The target is Sigma-70 region 2 from Micromonosporaceae.

Target sequence: MRADAEREYVEYARAGVPRLQRLAYTLCGDAHRASDLVQNTLVKLYTRWHRIRTVEHLDAYVRKMLLRQFLIEQRNPCARIRLSREVSNGG

Starting nanobody, numbered sequentially along the chain: QVQLVESGGGLVQPGGRLRLSCAASGFTEDIEIVQWYRQSPGTERELVAAIFNEGDLEDYGDSVKGRFTISRDNAKTTVYLEMNSLKPEDTATYYCSAKAAGRRYWGRGTQVTVSS

Here is the predicted structure of the unmutated complex.
């Protein structure tokens, strides 16, 4: 199963990267952090591909992996972002 | 002018329920994600729930999973947080946050107090 499963992963990831990258950019607001988020998500997807490739709603599952990865970053107690003052309303 | 306006907070008994609303106005770009955060005095703020602009992709913090539901109206101008089975530890200021075109916006927050 290794060659067929790996081919399936590569095709899925290649088709999905542009969408994941756009989503990650919206979440992170920074191209480098967005790329890291996508990379971390894809690594987890690869290492778990045997289990994940058979889930009923694959696209939804993978989006949740990315969102959950982002949520992990948001919970980091070392984060120093002052979220209450990052953006004004422009007035 | 971009605004996020929260409403629906208040005082409720343990086991009760509340529905928070976040009304968005003035956005010229599509809102990609809306998130609810909460913060209690003396703590770091925590992510409570998130919903993407597609309307049906959502996630929740571990402490609220199964009790809270995030949703969006068909016009995508109002996001809701339905809070059920409320506990004293849910007491916090709840903030709506939206991201559009790589920029994050915040509401002023609404207080939720669950008194034992």
């Amino acid at each position: 199963m290794r060659a067929d499963a790996e081919r399936e992963y590569v095709e899925y990831a290649r088709a999905g990267v542009p969408r994941l990258q756009r989503l990650a950019y919206t979440l992170c607001g920074d191209a480098h952090r967005a790329s890291d988020l996508v990379q971390n998500t894809l690594v987890k997807l690869y290492t778990r591909w045997h289990r994940i490739r058979t889930v009923e709603h694959l696209d939804a599952y993978v989006r949740k992996m990315l969102l959950r990865q982002f949520l992990i970053e948001q919970r980091n107690p070392c984060a120093r972002i002052r979220l209450s003052r990052e953006v004004s309303n422009g007035g | 002018q971009v605004q996020l306006v929260e409403s629906g907070g208040g005082l409720v008994q343990p086991g009760g329920r509340l529905r928070l609303s976040c009304a968005a106005s003035g956005f010229t770009e599509d809102i990609e994600i809306v998130q609810w955060y909460r913060q209690s005095p003396g703590t770091e703020r925590e992510l409570v729930a998130a919903i993407f602009n597609e309307g049906d992709l959502e996630d929740y913090g571990d402490s609220v999973k199964g009790r809270f539901t995030i949703s969006r109206d068909n016009a995508k101008t109002t996001v809701y947080l339905e809070m059920n089975s409320l506990k004293p530890e849910d007491t916090a200021t709840y903030y709506c946050s939206a991201k559009a075109a790589g920029r994050r916006y915040w509401g002023r927050g609404t207080q939720v107090t669950v008194s034992s």

Every structure and outcome described here is computed, and none rests on a binding measurement.

## Step 1: F52Q/L57I

The F52Q/L57I variant is predicted to bind less strongly than the starting design, which serves as the running best. In the binder's CDR2, an aromatic ring gives way to a polar amide and a leucine to its β-branched isomer. Neither design can be placed reliably on the target, so contacts cannot explain the loss.

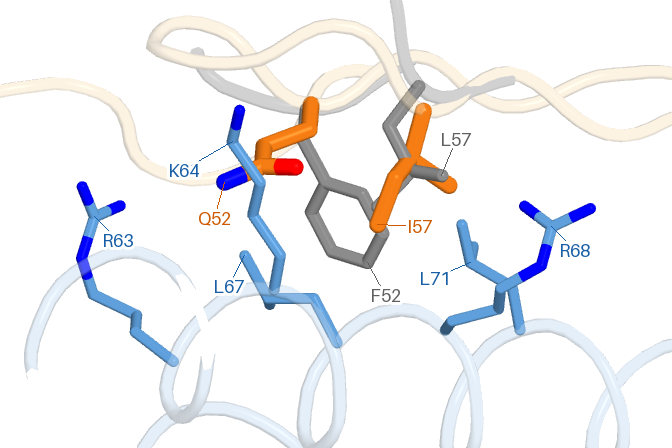
F52Q/L57I near target R63, K64, L67 and L71, with the old binder laid onto the new pose, old side chains gray, new ones orange and target residues blue. In every panel, a dashed line is a polar contact in that particular model; the text follows the consensus of the predictions, so the two can differ.

## Step 2: K99F/R104Q

The predicted binding outcome for K99F/R104Q, compared with the running best, is a wash. Both substitutions remove positive charge from CDR3, and the first adds an aromatic ring. The binding mode stays uncertain, and the pair is not kept.

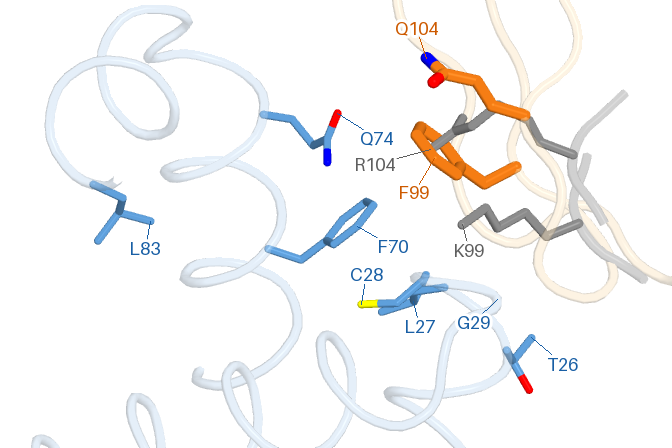
K99F/R104Q with target T26, L27, F70 and Q74.

## Step 3: F52L/E54D/R104Q

For F52L/E54D/R104Q, the computed call is no difference. CDR2 receives a smaller hydrophobic residue and a shorter acid, while CDR3 loses an arginine. No dependable pose emerges, and the starting design remains the running best.

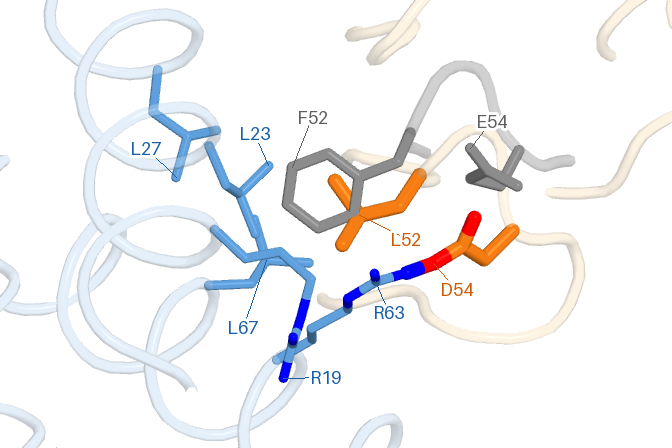
F52L/E54D with target R19, L23, L27, R63 and L67.

## Step 4: D59L/R104K

After D59L/R104K, the binder is expected to hold the target more loosely than the running best does. D59L makes an acidic CDR2 position hydrophobic, whereas R104K preserves the charge in CDR3. With the complex still ill-defined, neither can be tied to a lost interaction.

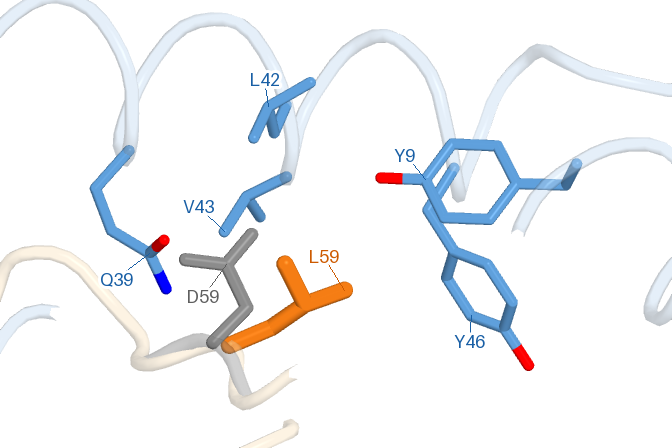
D59L near target Y9, L42, V43 and Y46, with the old binder laid onto the new pose.

## Step 5: F52L/L57R/Y105R

With F52L/L57R/Y105R, the modelled association with the target seems to deteriorate. Arginines replace a leucine in CDR2 and a tyrosine in CDR3. Added positive charge may be unwelcome near an arginine-rich target, but there is no trustworthy pose to test that inference against.

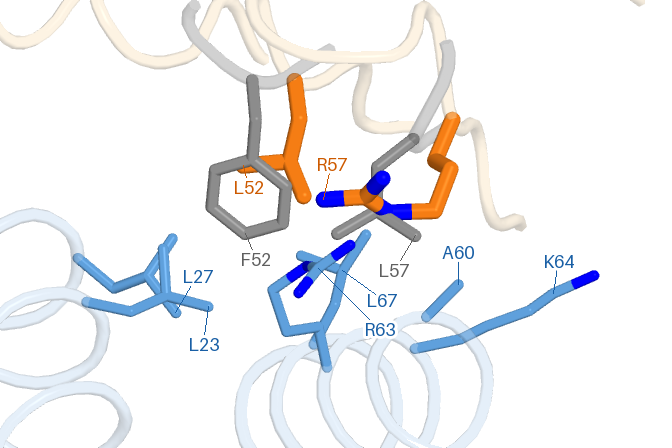
F52L/L57R with target L23, L27, R63, K64 and L67.

## Step 6: F52A/E54D/G102D

Modelling suggests that, upon F52A/E54D/G102D, the binder loses affinity for the target. CDR2 gives up a large hydrophobic surface and has its acid shortened, and a flexible CDR3 glycine becomes charged. The placement is again too uncertain to show which change matters.

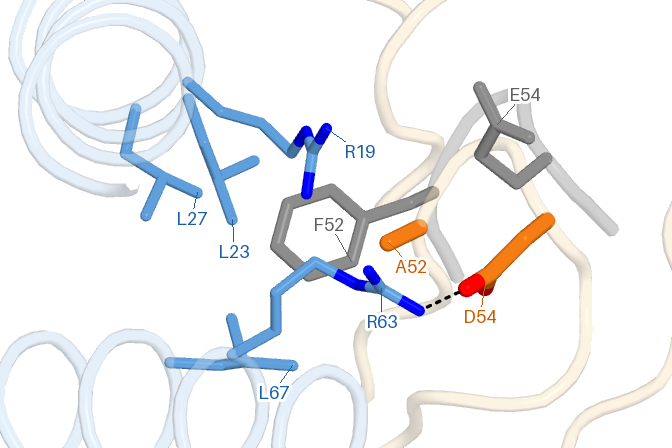
F52A/E54D with target R19, L23, L27 and R63.

## Step 7: F52K/E54Q/L57R

The F52K/E54Q/L57R variant is expected to bind less strongly than the running best. CDR2 trades hydrophobic side chains for basic ones and loses an acid, becoming much more positive. No credible pose accounts for the result, and the starting sequence stands.

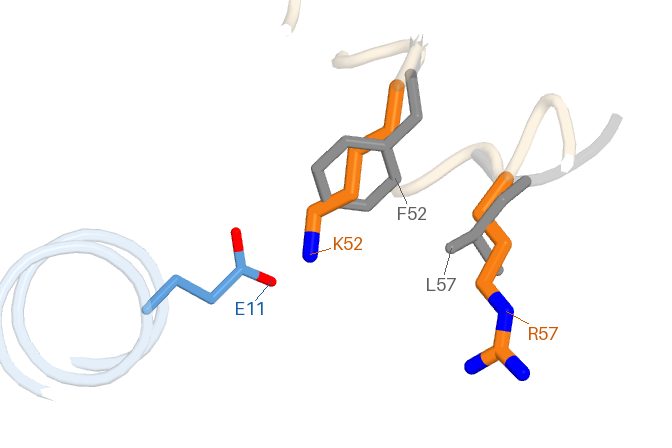
F52K/L57R near target E11, with the old binder laid onto the new pose.

## Step 8: E32A

Against the running best, the predicted outcome for E32A is a gain. The binder now adopts a well-defined pose, with A32 of CDR1 resting against target T26. A methyl group plausibly fits this close approach to the helix, where glutamate would bring extra bulk and a charge that is costly to bury. Made alone, E32A earns the credit and is carried forward.

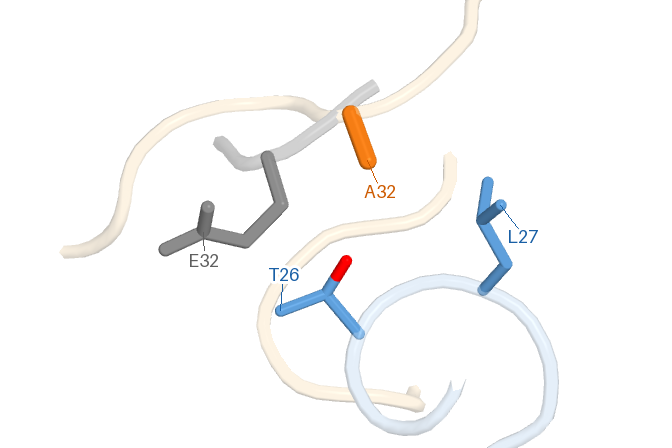
E32A with target T26 and L27.

## Step 9: E54D/R104Q

The computed call on E54D/R104Q is no difference. Binder E54 lies against target R63 and forms a salt bridge with it, whereas the shorter D54 only grazes L23 and R63. Binder R104 hydrogen-bonds to target Q74, while Q104 finds no lasting partner. These polar interactions appear dispensable in this pose, perhaps because water competes for them. The running best is unchanged.

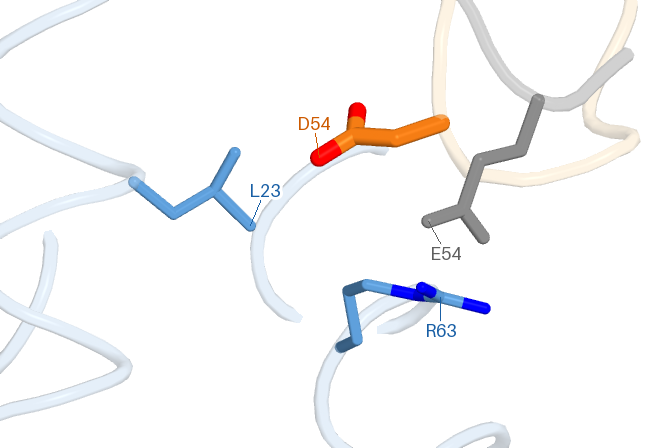
E54D with target L23 and R63.

## Step 10: F52L/K99V/R104Q

After F52L/K99V/R104Q, the binder is predicted to grip the target more tightly than the running best does. Binder F52 sits against target L27, L67, F70 and L71, while L52 settles among L23, L27 and L67. In CDR3, K99 had hydrogen-bonded to the backbone of target L27 and R104 to Q74; their replacements make only glancing contact.

The pose shifts. Binder A32 reaches target L27, I33 meets F70, and Q35 hydrogen-bonds to Q74, while binder E54 and D59 stop packing against R63 and L71, respectively. The smaller leucine may let CDR1 seat more closely, though the effects are not separated, and F52L brought no gain in the combinations tried before E32A. All three substitutions are kept.

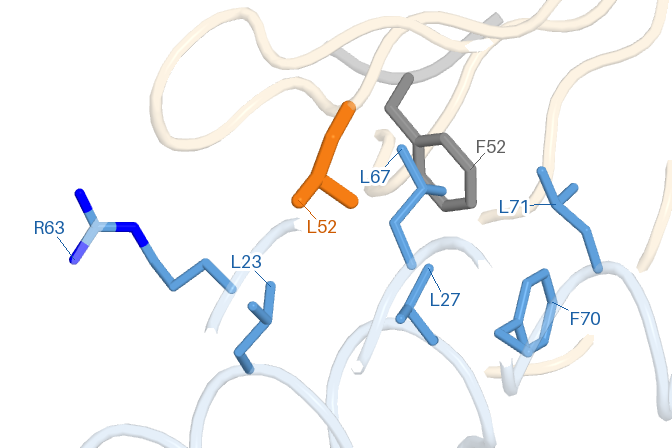
F52L with target L23, L27, L67, F70 and L71.

## Step 11: L52N

With L52N, the predicted association seems to weaken. Of the target leucines that L52 contacts, L23, L27 and L67, asparagine retains only L67. The binder moves, separating its A32 from target T26, I33 from F70 and L47 from L71. A new salt bridge from binder D56 to target R63 does not compensate. Since the two side chains are similar in size, polarity is the likely problem, and L52 stays.

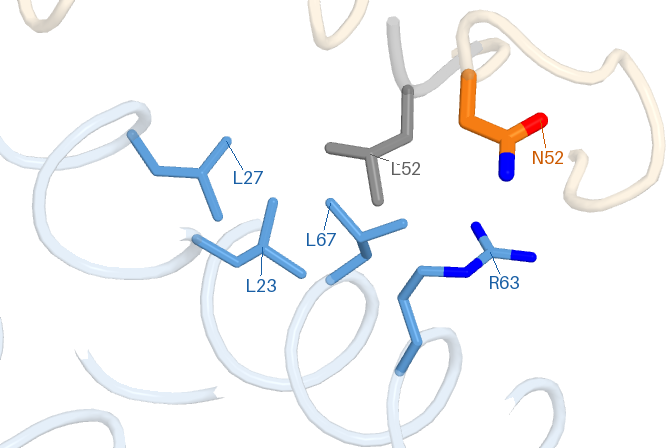
L52N with target L23, L27, R63 and L67.

## Step 12: E58T/A101R

Modelling suggests that, upon E58T/A101R, the binder gains affinity. Position 58 in CDR2 hydrogen-bonds to target K64 through its backbone both before and after. In CDR3, A101 brushes target T26 and G29, and R101 adds only a light touch on Y25. Binder L52 even loses its packing with target L67. The contacts thus leave the gain unexplained, but the pair enters the running best.

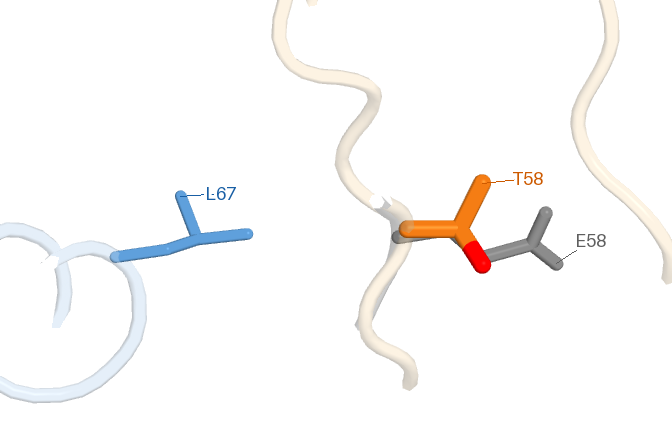
E58T with target L67.

## Step 13: L52F/E54D

The L52F/E54D variant is predicted to bind far less strongly than the running best. The restored phenylalanine contacts target L27, L67 and L71 in place of L23 and L27, and the salt bridge from binder position 54 switches from target R19 to R63. As the pose shifts, binder D59 meets target L71, but A32 leaves T26, L57 leaves R63, and T58 loses its backbone bond to K64. The ring may displace the binder, consistent with step 10, although E54D could contribute.

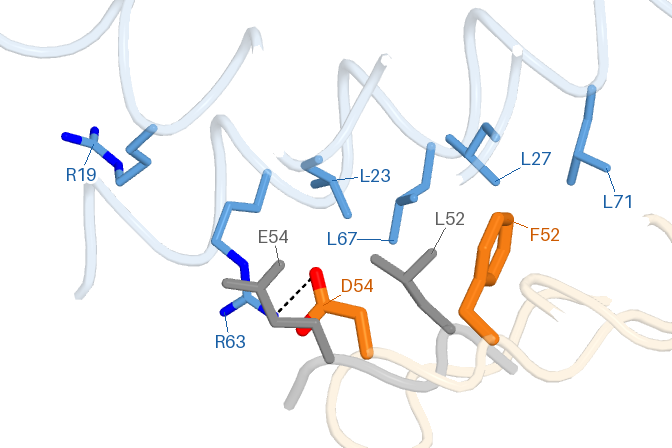
L52F/E54D with target R19, L23, L27, R63 and L67.

## Step 14: E54Y/L57F

Relative to the running best, the computed outcome for E54Y/L57F is a large loss. Y54 gives up the salt bridge to target R19 without finding a stable alternative. F57 lies against target K64 and L67, where leucine lay against R63 and K64.

Binder Q35, L52 and V99 pick up packing with target L71, L67 and F70, respectively. However, I33 loses F70, L52 loses L27, and framework Y37 loses its hydrogen bond to Q74. Aromatic bulk here may disturb the fit of the wider interface, or the missing acid may be responsible.

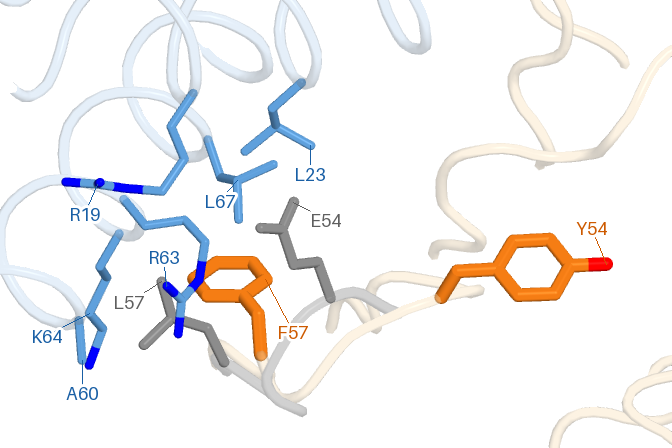
E54Y/L57F with target R19, R63, K64 and L67.

## Step 15: I33T/Q35K/G102R

For I33T/Q35K/G102R, the predicted call is much worse. In the running best, binder I33 nestles against target L27 and F70, Q35 hydrogen-bonds to Q74, and G102 skims the stretch from T26 to G29. The variant has no reliable pose. A lost hydrophobic contact, a charge in place of the amide, or crowding by arginine could each be the cause.

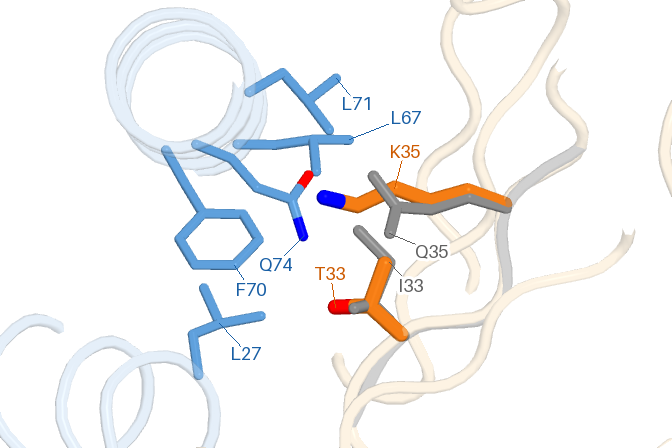
I33T/Q35K near target L27, F70 and Q74, with the variant laid onto the earlier design's pose.

## Step 16: L52Q

After L52Q, the binder is expected to hold the target much more loosely than the running best does. Leucine packs with target L23 and L27, whereas glutamine makes only faint contact with L23. Like L52N, this isolated change suggests that an amide, which needs hydrogen-bond partners, is poorly matched to a surface of leucines.

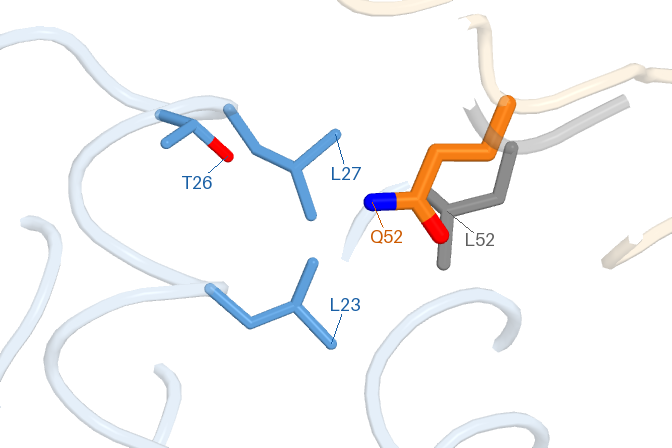
L52Q with target L23, T26 and L27.

## Step 17: E29F/D30S/E54D

With E29F/D30S/E54D, the modelled association seems to deteriorate sharply. Binder positions 29 and 30 in CDR1 make no persistent target contact in either design. D54 loses the salt bridge to target R19 and merely skirts R63. In the shifted pose, binder A32 leaves target T26 and L27, and Q35 exchanges its hydrogen bond to Q74 for packing on L71.

E54D was tolerated alongside R104Q in step 9, so either its effect depends on the pose, or the CDR1 changes act indirectly through loop shape or charge.

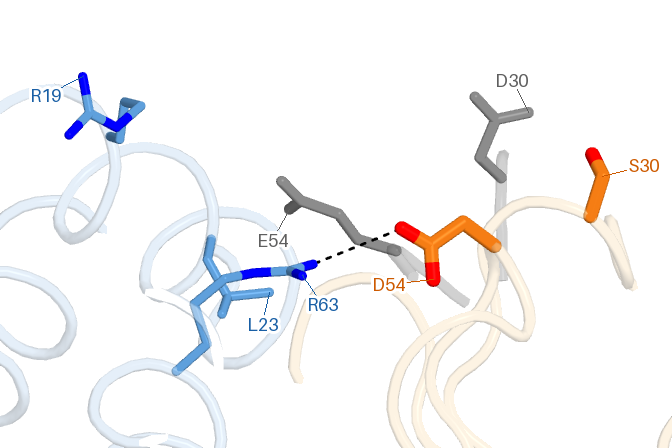
D30S/E54D with target R19, L23 and R63.

## Step 18: L52Y/E54P

Modelling suggests that, upon L52Y/E54P, the binder loses a great deal of affinity. The running best packs L52 against target L23 and L27 and pairs E54 with R19, but the variant cannot be placed with confidence. Tyrosine may be too bulky for the site, while proline removes the charge and constrains the CDR2 backbone. Neither is kept.

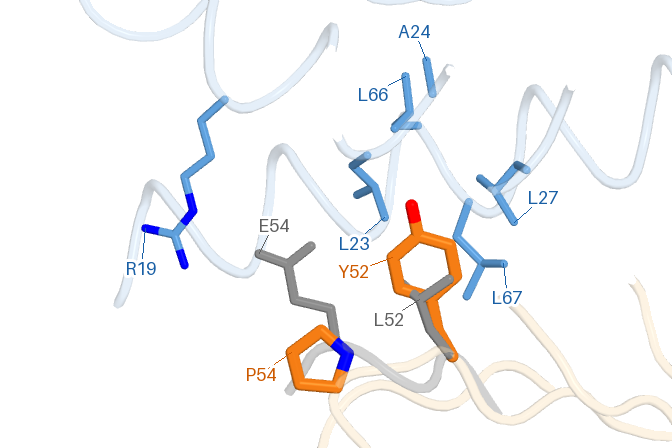
L52Y/E54P near target R19, L23, L27 and L67, with the variant laid onto the earlier design's pose.

## Step 19: I33L/L57I

The I33L/L57I variant is predicted to bind more strongly than the running best. Binder L33 keeps isoleucine's contacts with target L27 and F70 and extends to L67. I57 rests on target A60 and K64, rather than R63 and K64. Binder E54 also gains packing with target R63, and V99 with L27. Both substitutions move a branch point without changing size, suggesting a better match of shape, though their shares are unknown. Both are kept.

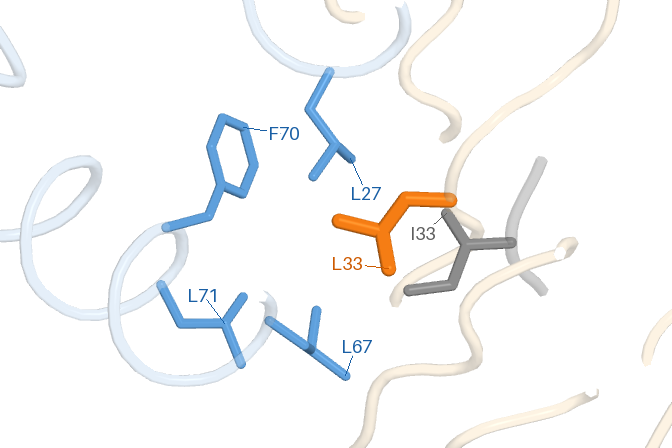
I33L with target L27, L67, F70 and L71.

## What the target wants

The best design overall carries E32A/I33L/F52L/L57I/E58T/K99V/A101R/R104Q. Its modelled interface is confident, and its predicted binding is far better than that of the start.

Final sequence: QVQLVESGGGLVQPGGRLRLSCAASGFTEDIALVQWYRQSPGTERELVAAILNEGDITDYGDSVKGRFTISRDNAKTTVYLEMNSLKPEDTATYYCSAVARGRQYWGRGTQVTVSS

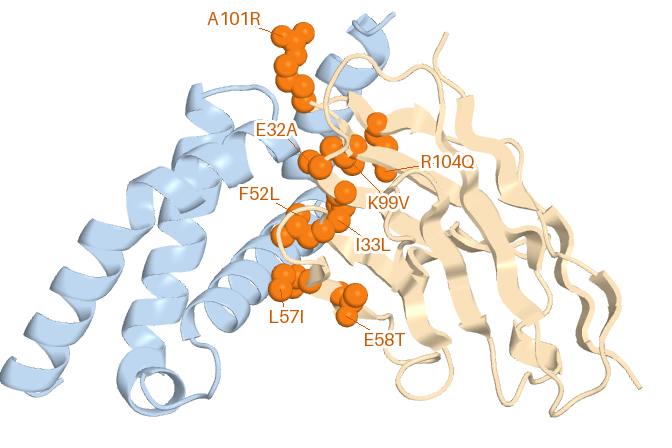
The final complex, with the target pale blue, the binder pale orange and side chains that differ from the start as orange spheres.

The predictions favor compact aliphatic side chains against the target's helical patch of L23, L27, L67, F70 and L71. The firmest evidence is for alanine at binder position 32, against target T26 and L27, and leucine at 52, against L23 and L27. Binder L33 and V99 also meet L27, with L33 reaching L67 and F70. Binder L47 and A50 cover target L71, and I57 lies on A60 and K64.

Around this core, the models favor polar partners. Binder Q35 and Y37 hydrogen-bond to target Q74, D59 forms a salt bridge with R68, and E54 lies along L23 and R63. Binder T58 and R101 use their backbones to bond with target K64 and T26, so these bonds imply no particular side chain. Binder K65 sits near the like-charged target R68, a possible liability that remains untested.

The predictions argue most directly against glutamate at binder position 32 and amides at 52. With less certainty, because they come in combinations, they also disfavor aromatic rings at 52, 54 and 57, arginine at 57, threonine at 33, lysine at 35, charged residues at 102, and replacing E54 once the hydrophobic core is seated.